The target was an outer membrane beta-barrel protein from Flavobacteriaceae.

Target sequence: MKNITLLLIVILSSFYTISAQTATIIGVKGGLNLTFVNVSEANFGENTETEVGFYGGVYFDLNFGENFHLQPEVLYVSLNDFKFLNAPIYLKYSASEQFDILVGPSMNYFFDFFSNKFKVRADLGLNYNFSERLNTHIKYTIGFEEITPNGLFLGIGYRL

Starting binder sequence: DDYRITPEELKALMEQMARDVAALEERVANAGGAEKARLSRELEYMKFKNKMMVMGFLEQLAQ

Structure prediction before any mutation:
Amino acid sequence: MKNITLLLIVILSSFYTISAQTATIIGVKGGLNLTFVNVSEANFGENTETEVGFYGGVYFDLNFGENFHLQPEVLYVSLNDFKFLNAPIYLKYSASEQFDILVGPSMNYFFDFFSNKFKVRADLGLNYNFSERLNTHIKYTIGFEEITPNGLFLGIGYRL
Amino acid sequence: DDYRITPEELKALMEQMARDVAALEERVANAGGAEKARLSRELEYMKFKNKMMVMGFLEQLAQ
Repeated sequence: MKNITLLLIVILSSFYTISAQTATIIGVKGGLNLTFVNVSEANFGENTETEVGFYGGVYFDLNFGENFHLQPEVLYVSLNDFKFLNAPIYLKYSASEQFDILVGPSMNYFFDFFSNKFKVRADLGLNYNFSERLNTHIKYTIGFEEITPNGLFLGIGYRL
Repeated sequence: DDYRITPEELKALMEQMARDVAALEERVANAGGAEKARLSRELEYMKFKNKMMVMGFLEQLAQ
């Protein structure tokens, strides 16, 4: 009886300690999206068409090292009738108290136009922290495949 | 998902897209004020949407 109770206390204390060391911050972000359609087909032309729209969503900031964070996001993007979800998982490096660098893959679900609706893009971004709660950011997302649009996100984030 | 475009159908669609753009360009040229601004935004999106549609059909043909 006493040995089992002590074991449970040690196990529960270990889980509690691990949970207390792993902080998760939730935030919201939104702003402008520019989507660039660049078709490399020689017979169709090389002109890039651009549309501007808005995005909004949530991010989760998981500190796992001194200046390193894992930051998954789920963003809804709307450019007129063109709509998609952008769901990245970033490695975030805090280069200073004000500046973060973000890099990682993103899953993108395009509701229309494409036979393959799920596309993976490579994202690179910068984040500037005005305070502990308010930030601004810019990120560029590039498709790996020729038949994938590229994009630019520019916006503001707020830590809840 | 049920619709499969052929290369000939895509070419015909792109030709129709060109005619639709030209028609809207003429409407923009003949409009003024707020109407011209509204039509100009429609024209820019039409061009973007046309290229998105073509991009999607080219993806389909590559499969």

All structures and binding effects reported here were computed, and none were measured.

The first candidate changed tyrosine 45 to serine in the binder's second helix. The tyrosine had packed against target Glu51 and Asn80 and hydrogen-bonded to the backbone of Asp81. For this variant, the predicted affinity held steady, and the starting design remained the baseline. Serine formed a hydrogen bond with target Glu51, while binder Lys51 gained a salt bridge to target Glu49. These polar contacts may have offset the loss of the ring.

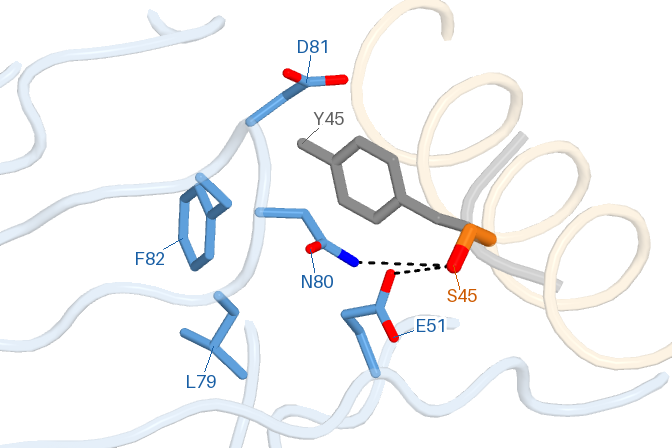
Tyrosine 45 to serine near target Glu51, Asn80 and Asp81, with the old side chain in gray, the new one in orange and target residues in blue. Only one of the repeated predictions is pictured each time, with dashes for its possible hydrogen bonds; a bond that most other predictions lack is treated as absent in the text.

On the same helix, phenylalanine 48 was changed to glutamate. The ring had rested on the target's strands, against Thr35, Val37, Glu49, Thr50, Glu51 and Phe82. Relative to the baseline, the mutation seemed to strongly disfavor complex formation. No reliable binding arrangement emerged. Glutamate probably sacrificed hydrophobic packing while bringing a negative charge close to two target glutamates.

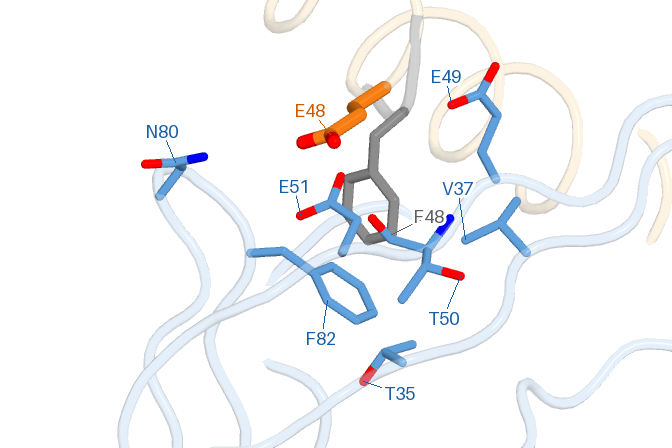
Phenylalanine 48 to glutamate near target Val37, Glu49, Glu51 and Phe82.

Another candidate combined tyrosine 45 to arginine with lysine 49 to arginine. The tyrosine had contacted target Glu51, Asn80 and Asp81, and the lysine had lain against target Phe113. The prediction was no change in binding, and the baseline stood. Arg45 only grazed Glu51 and Asn80, Arg49 kept the Phe113 contact, and binder Met55 lost touch with target Val39. The pair appeared tolerated, although its separate effects were unresolved.

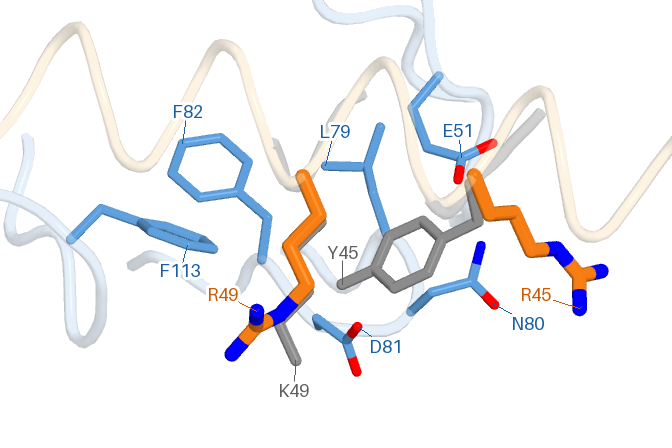
Tyrosine 45 to arginine and lysine 49 to arginine near target Glu51, Asn80 and Phe113.

Tyrosine 45 to phenylalanine was then paired with glutamate 59 to proline. The tyrosine had bonded to the backbone of target Asp81. The glutamate, farther along the second helix, had packed against target Phe114, Asn116 and Ile147, hydrogen-bonded to the Ser115 and Asn116 backbone, and formed a salt bridge with Lys119. This mutant looked like a large step backward in predicted binding. The complex could not be modelled with confidence. Proline, which disrupts helices and carries no charge, was the likelier cause, but neither mutation was tested alone.

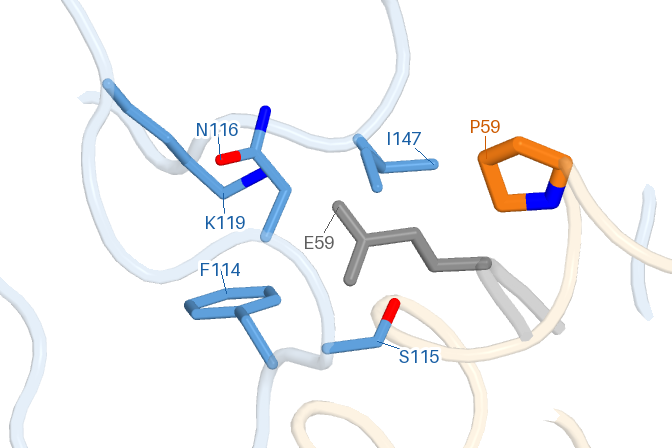
Glutamate 59 to proline near target Phe114, Asn116, Lys119 and Ile147.

Changing tyrosine 45 to asparagine again removed the ring beside target Glu51, Asn80 and Asp81. Interaction with the target was expected to be essentially unaffected, and the baseline was kept. Asparagine hydrogen-bonded to target Asn80, and binder Lys51 gained a bond to the backbone of target Phe44. This polar patch apparently did not require an aromatic partner.

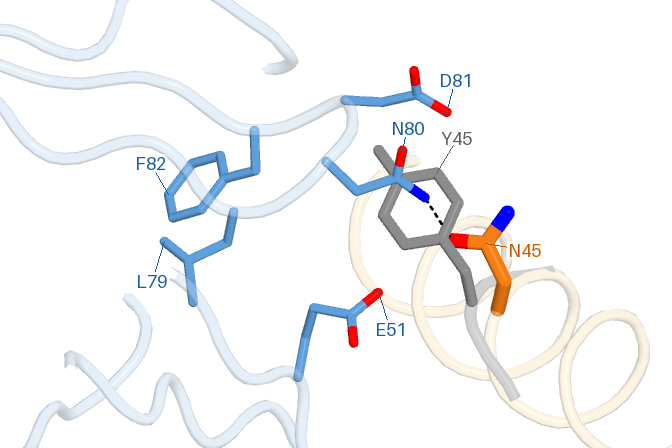
Tyrosine 45 to asparagine near target Glu51, Asn80 and Asp81.

The mutation of glycine 56 to arginine affected a second-helix position that had only brushed target Phe113 and Phe114. The predicted affinity declined sharply. Arginine packed against both rings and binder Gln60 bonded to target Ser115, but binder Glu59 lost its contact with Phe114. The glycine may have allowed a close approach to this loop that a long, charged side chain hindered.

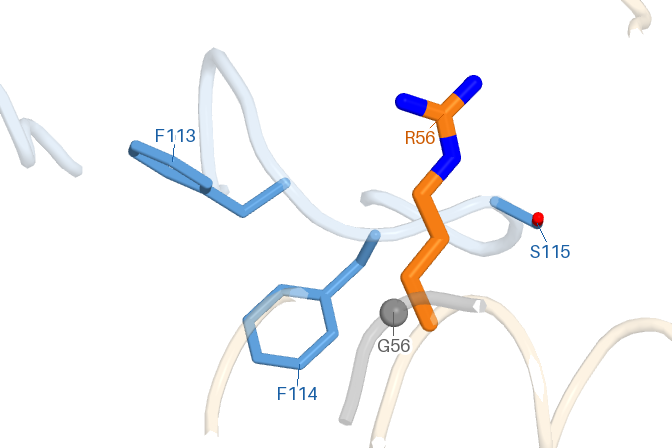
Glycine 56 to arginine near target Phe113, Phe114 and Ser115.

Phenylalanine 48 to tyrosine added a hydroxyl to the ring seated among target Thr35, Val37, Phe82 and their neighbors. In the model, this seemed to strongly disfavor complex formation. The binder had no dependable placement on the target. The site may have lacked either room or a hydrogen-bonding partner for the hydroxyl.

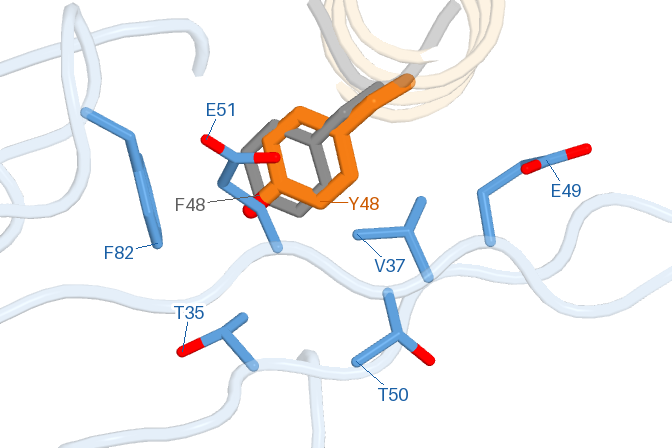
Phenylalanine 48 to tyrosine near target Thr35, Val37, Glu51 and Phe82.

In the binder's first helix, methionine 14 was changed to phenylalanine. The methionine had leaned on Phe44 in a target loop. The result was a worse predicted binder. Phenylalanine also touched Phe44, so the contacts did not explain the decline.

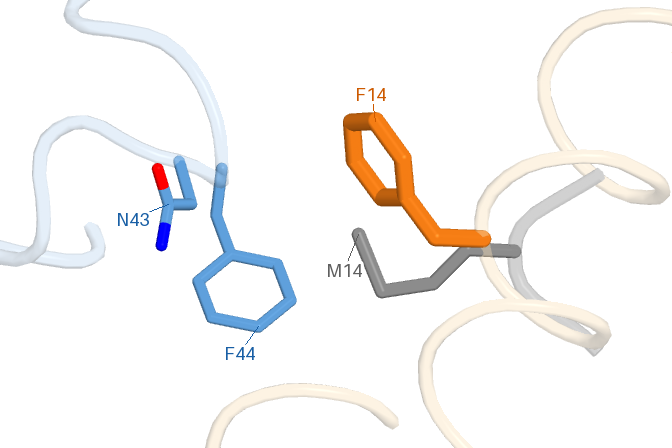
Methionine 14 to phenylalanine near target Asn43 and Phe44.

Glutamate 59 to aspartate shortened the side chain that had met target Phe114, Ser115, Asn116, Lys119 and Ile147. The mutant looked like an improvement in predicted binding and became the baseline. Aspartate retained the Lys119 salt bridge and the packing on Phe114 and Ile147, but gave up the Ser115 and Asn116 contacts. Those were evidently dispensable, and a shorter side chain may have made the charge pair at less cost in flexibility.

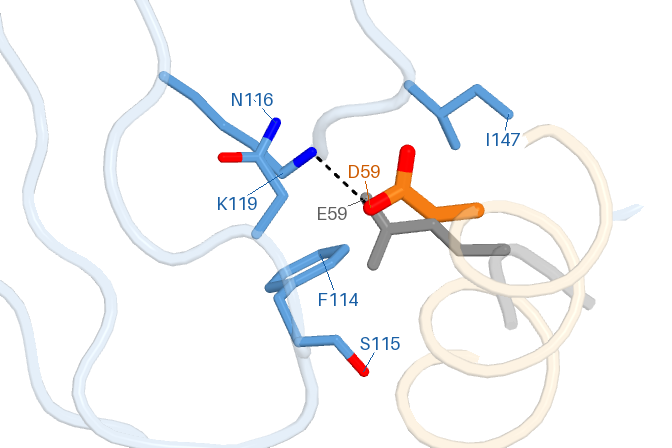
Glutamate 59 to aspartate near target Phe114, Asn116, Lys119 and Ile147.

From this baseline, methionine 55 was changed to tyrosine. This second-helix residue had nestled among target Val37, Val39, Phe114, Ile147, Thr148 and Pro149. Interaction with the target was predicted to be strongly disfavored. Tyrosine kept those neighbors and bonded to the backbone of target Glu146, and binder Lys51 and Asp59 also gained polar contacts. However, binder Met52 and Val54 lost their packing on target Pro149 and Val39, respectively. The rigid ring probably fitted this hydrophobic site less well than flexible methionine.

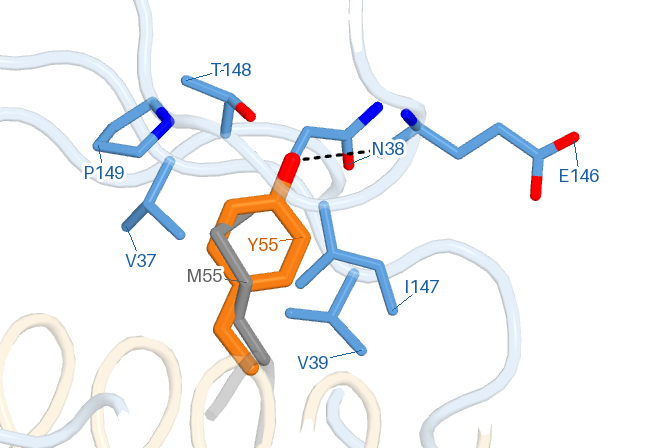
Methionine 55 to tyrosine near target Val37, Val39, Glu146, Ile147 and Pro149.

Asparagine 50 to arginine replaced a second-helix residue that had touched target Phe44. For this variant, the computed affinity declined. Arginine found no lasting partner on the target. Binder Gln63 reached target Asn116, but binder Met14 and Tyr45 lost packing on target Glu41 and Asp81. The compact asparagine may have fitted better beside the Phe44 ring.

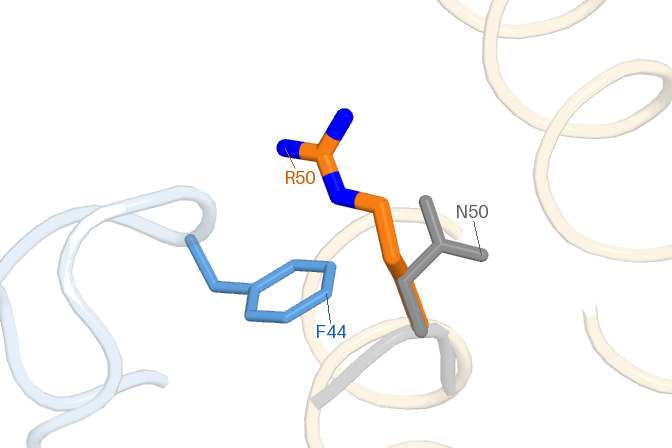
Asparagine 50 to arginine near target Phe44.

Lysine 49 to histidine was combined with methionine 53 to glutamate. Both original residues, a turn apart on the second helix, had packed against target Phe113. Relative to the baseline, the pair was predicted to favor complex formation, and both mutations were carried forward. Each new residue still touched Phe113, while binder Tyr45 lost its packing on target Asp81. The contacts did not account for the gain, and neither mutation could be credited alone.

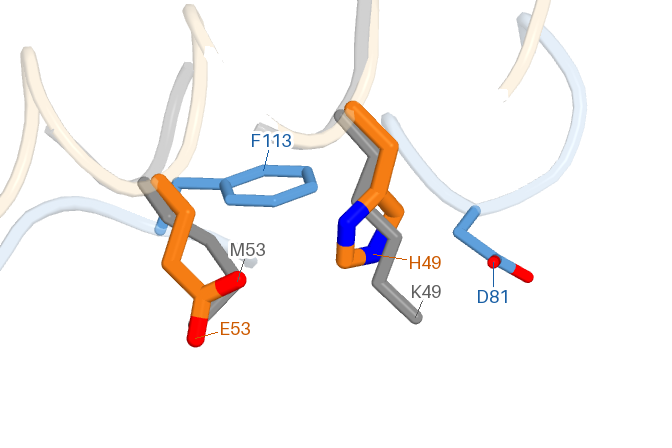
Lysine 49 to histidine and methionine 53 to glutamate near target Asp81 and Phe113.

Methionine 17 to glutamine altered another first-helix contact with target Phe44. The prediction was a worse binder. Glutamine made no persistent target contact, binder Met14 and Leu58 parted from target Glu41, and binder Arg41 lost a salt bridge to target Glu51. A polar amide was probably a poorer cover for the aromatic ring.

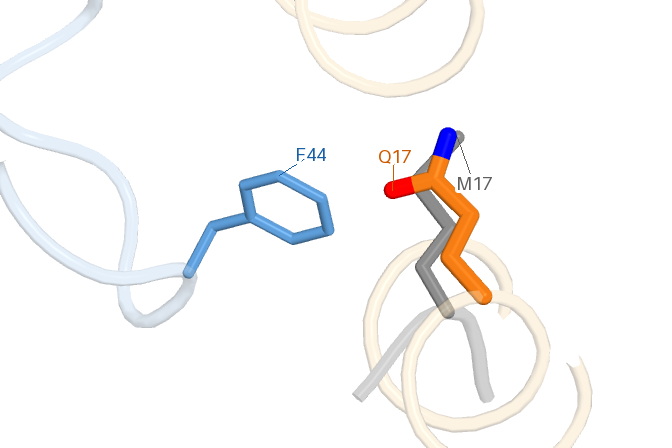
Methionine 17 to glutamine near target Phe44.

Phenylalanine 48 to lysine replaced the ring lying on target Thr35, Val37, Glu49, Thr50 and Glu51. In predicted binding, this mutant looked like a large step backward. Lysine touched only Glu49, and the surrounding contacts shifted, with binder Tyr45 leaving target Glu51 and Asn80. Since glutamate and tyrosine had also fared badly, the site seemed to need a nonpolar ring, despite the acidic residues nearby.

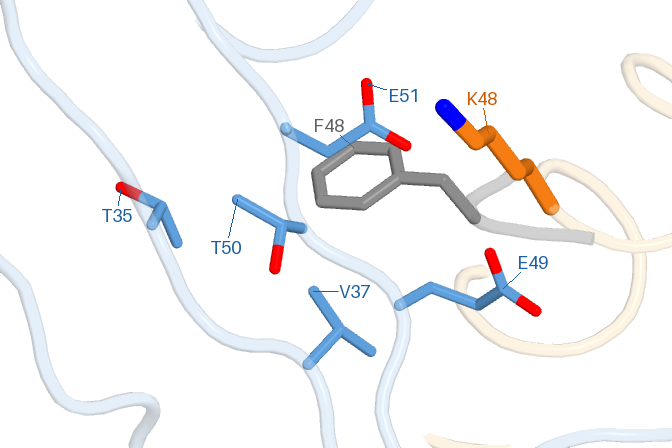
Phenylalanine 48 to lysine near target Thr35, Val37, Glu49 and Glu51.

Glutamate 44 to lysine reversed a charge on the second helix. The glutamate had no stable target contact in the baseline, though in the starting design it had lain near target Glu49. Interaction with the target was expected to be favored, and this candidate became the baseline. Lysine hydrogen-bonded to the backbone of target Thr50, and binder Lys47 gained packing on target Gly45. A positive charge plausibly suited this acidic stretch better, even without a salt bridge.

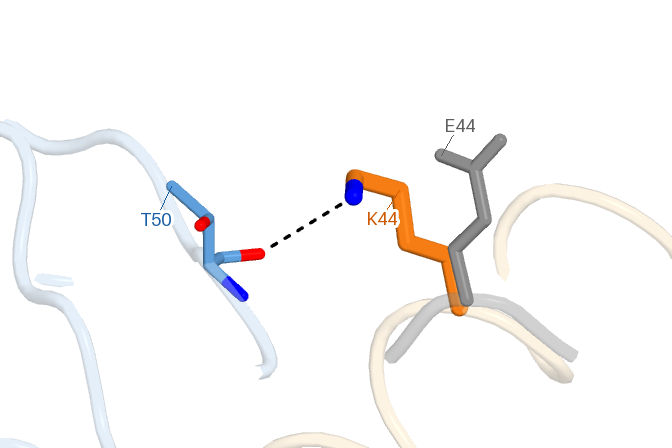
Glutamate 44 to lysine near target Thr50.

Aspartate 59 to asparagine neutralized the residue that had paired with target Lys119 and packed on Phe114 and Ile147. The predicted affinity declined. Asparagine kept the packing and hydrogen-bonded to Lys119 and the Ile147 backbone, but the salt bridge was gone. Because the two side chains are similar in size, the loss probably reflected the missing charge.

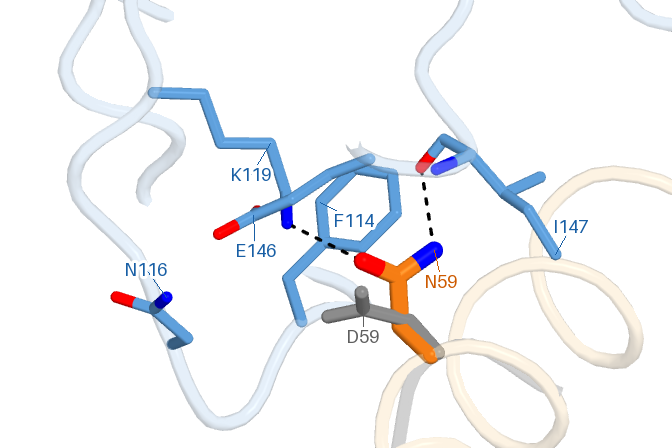
Aspartate 59 to asparagine near target Phe114, Lys119 and Ile147.

In the first helix, alanine 18 was changed to arginine. The alanine had sat against target Phe44. Relative to the baseline, the mutation seemed to disfavor complex formation in the model. Arginine packed on target Asn43 and Phe44 and bonded to the Asn43 backbone. Binder Met14 and Val54 gained contact with Phe44, whereas binder Val21 lost it and binder Lys47 left target Gly45. The larger side chain may have unsettled the loop's fit between the helices.

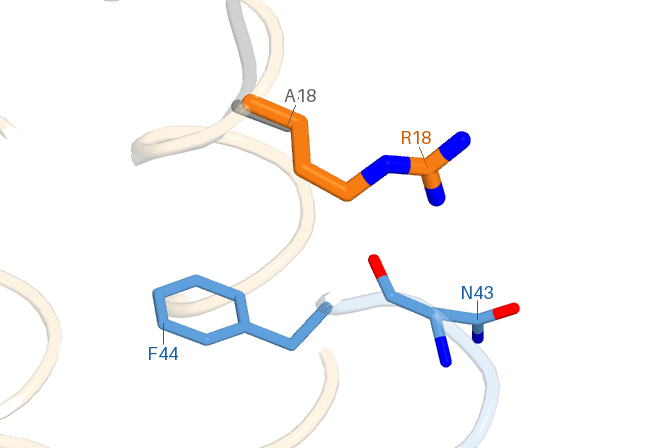
Alanine 18 to arginine near target Asn43 and Phe44.

Lysine 51 to tyrosine replaced a second-helix residue that had packed against target Val37, Val39, Phe44 and Glu49 and hydrogen-bonded to the backbone of Val39, Phe44 and Glu46. The result was a much worse predicted binder. Tyrosine packed on target Val37, Asn38 and Val39 without making those bonds, and binder Ala18 and Val21 lost hold of target Phe44. The lysine's amino group had probably secured the loop in a way that the ring could not.

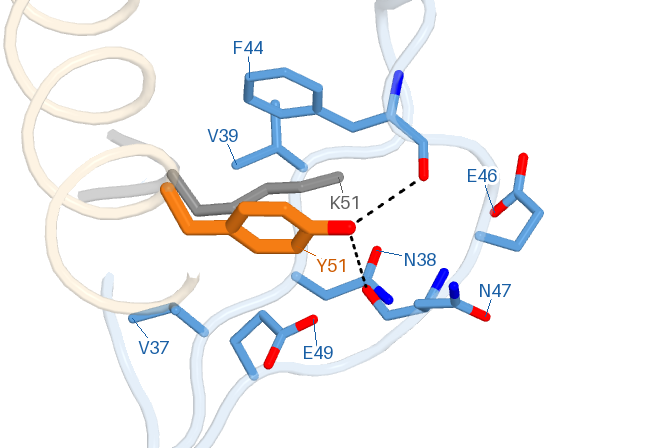
Lysine 51 to tyrosine near target Val37, Val39, Phe44 and Glu46.

The best design overall carried glutamate 44 to lysine, lysine 49 to histidine, methionine 53 to glutamate and glutamate 59 to aspartate. It was predicted to bind far better than the starting design, with a confidently modelled interface.

Final binder sequence: DDYRITPEELKALMEQMARDVAALEERVANAGGAEKARLSRELKYMKFHNKMEVMGFLDQLAQ

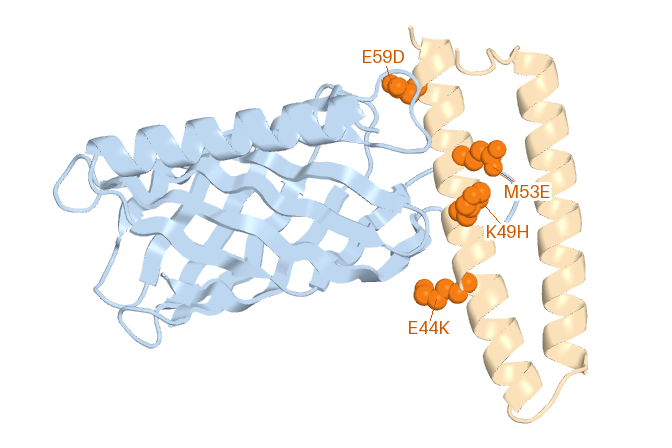
The whole final complex, with the target in pale blue, the binder in pale orange and the side chains that differ from the start as orange spheres.

Taken together, the predictions favored an interface carried mainly by the binder's second helix. They preferred phenylalanine at position 48 on the target's strands, lysine at 51 to bond with the loop backbone, and flexible methionine at 55 among target Val37, Val39, Phe114 and Ile147. At the edges, they favored lysine at 44 near the target's acidic strand and a short, negative side chain at 59 facing target Lys119. Histidine 49 and glutamate 53 were favored as a pair beside target Phe113, while position 45 accepted several polar residues. Around target Phe44 and its loop, the predictions supported keeping binder Met14, Met17, Ala18 and Asn50.

The changes to avoid, on these predictions, were a charge or hydroxyl at position 48, tyrosine at 51 or 55, a long side chain such as arginine at 18, 50 or 56, phenylalanine at 14, glutamine at 17, and loss of the charge at 59. Added contacts were not enough to improve predicted binding where they came at the expense of neighboring packing.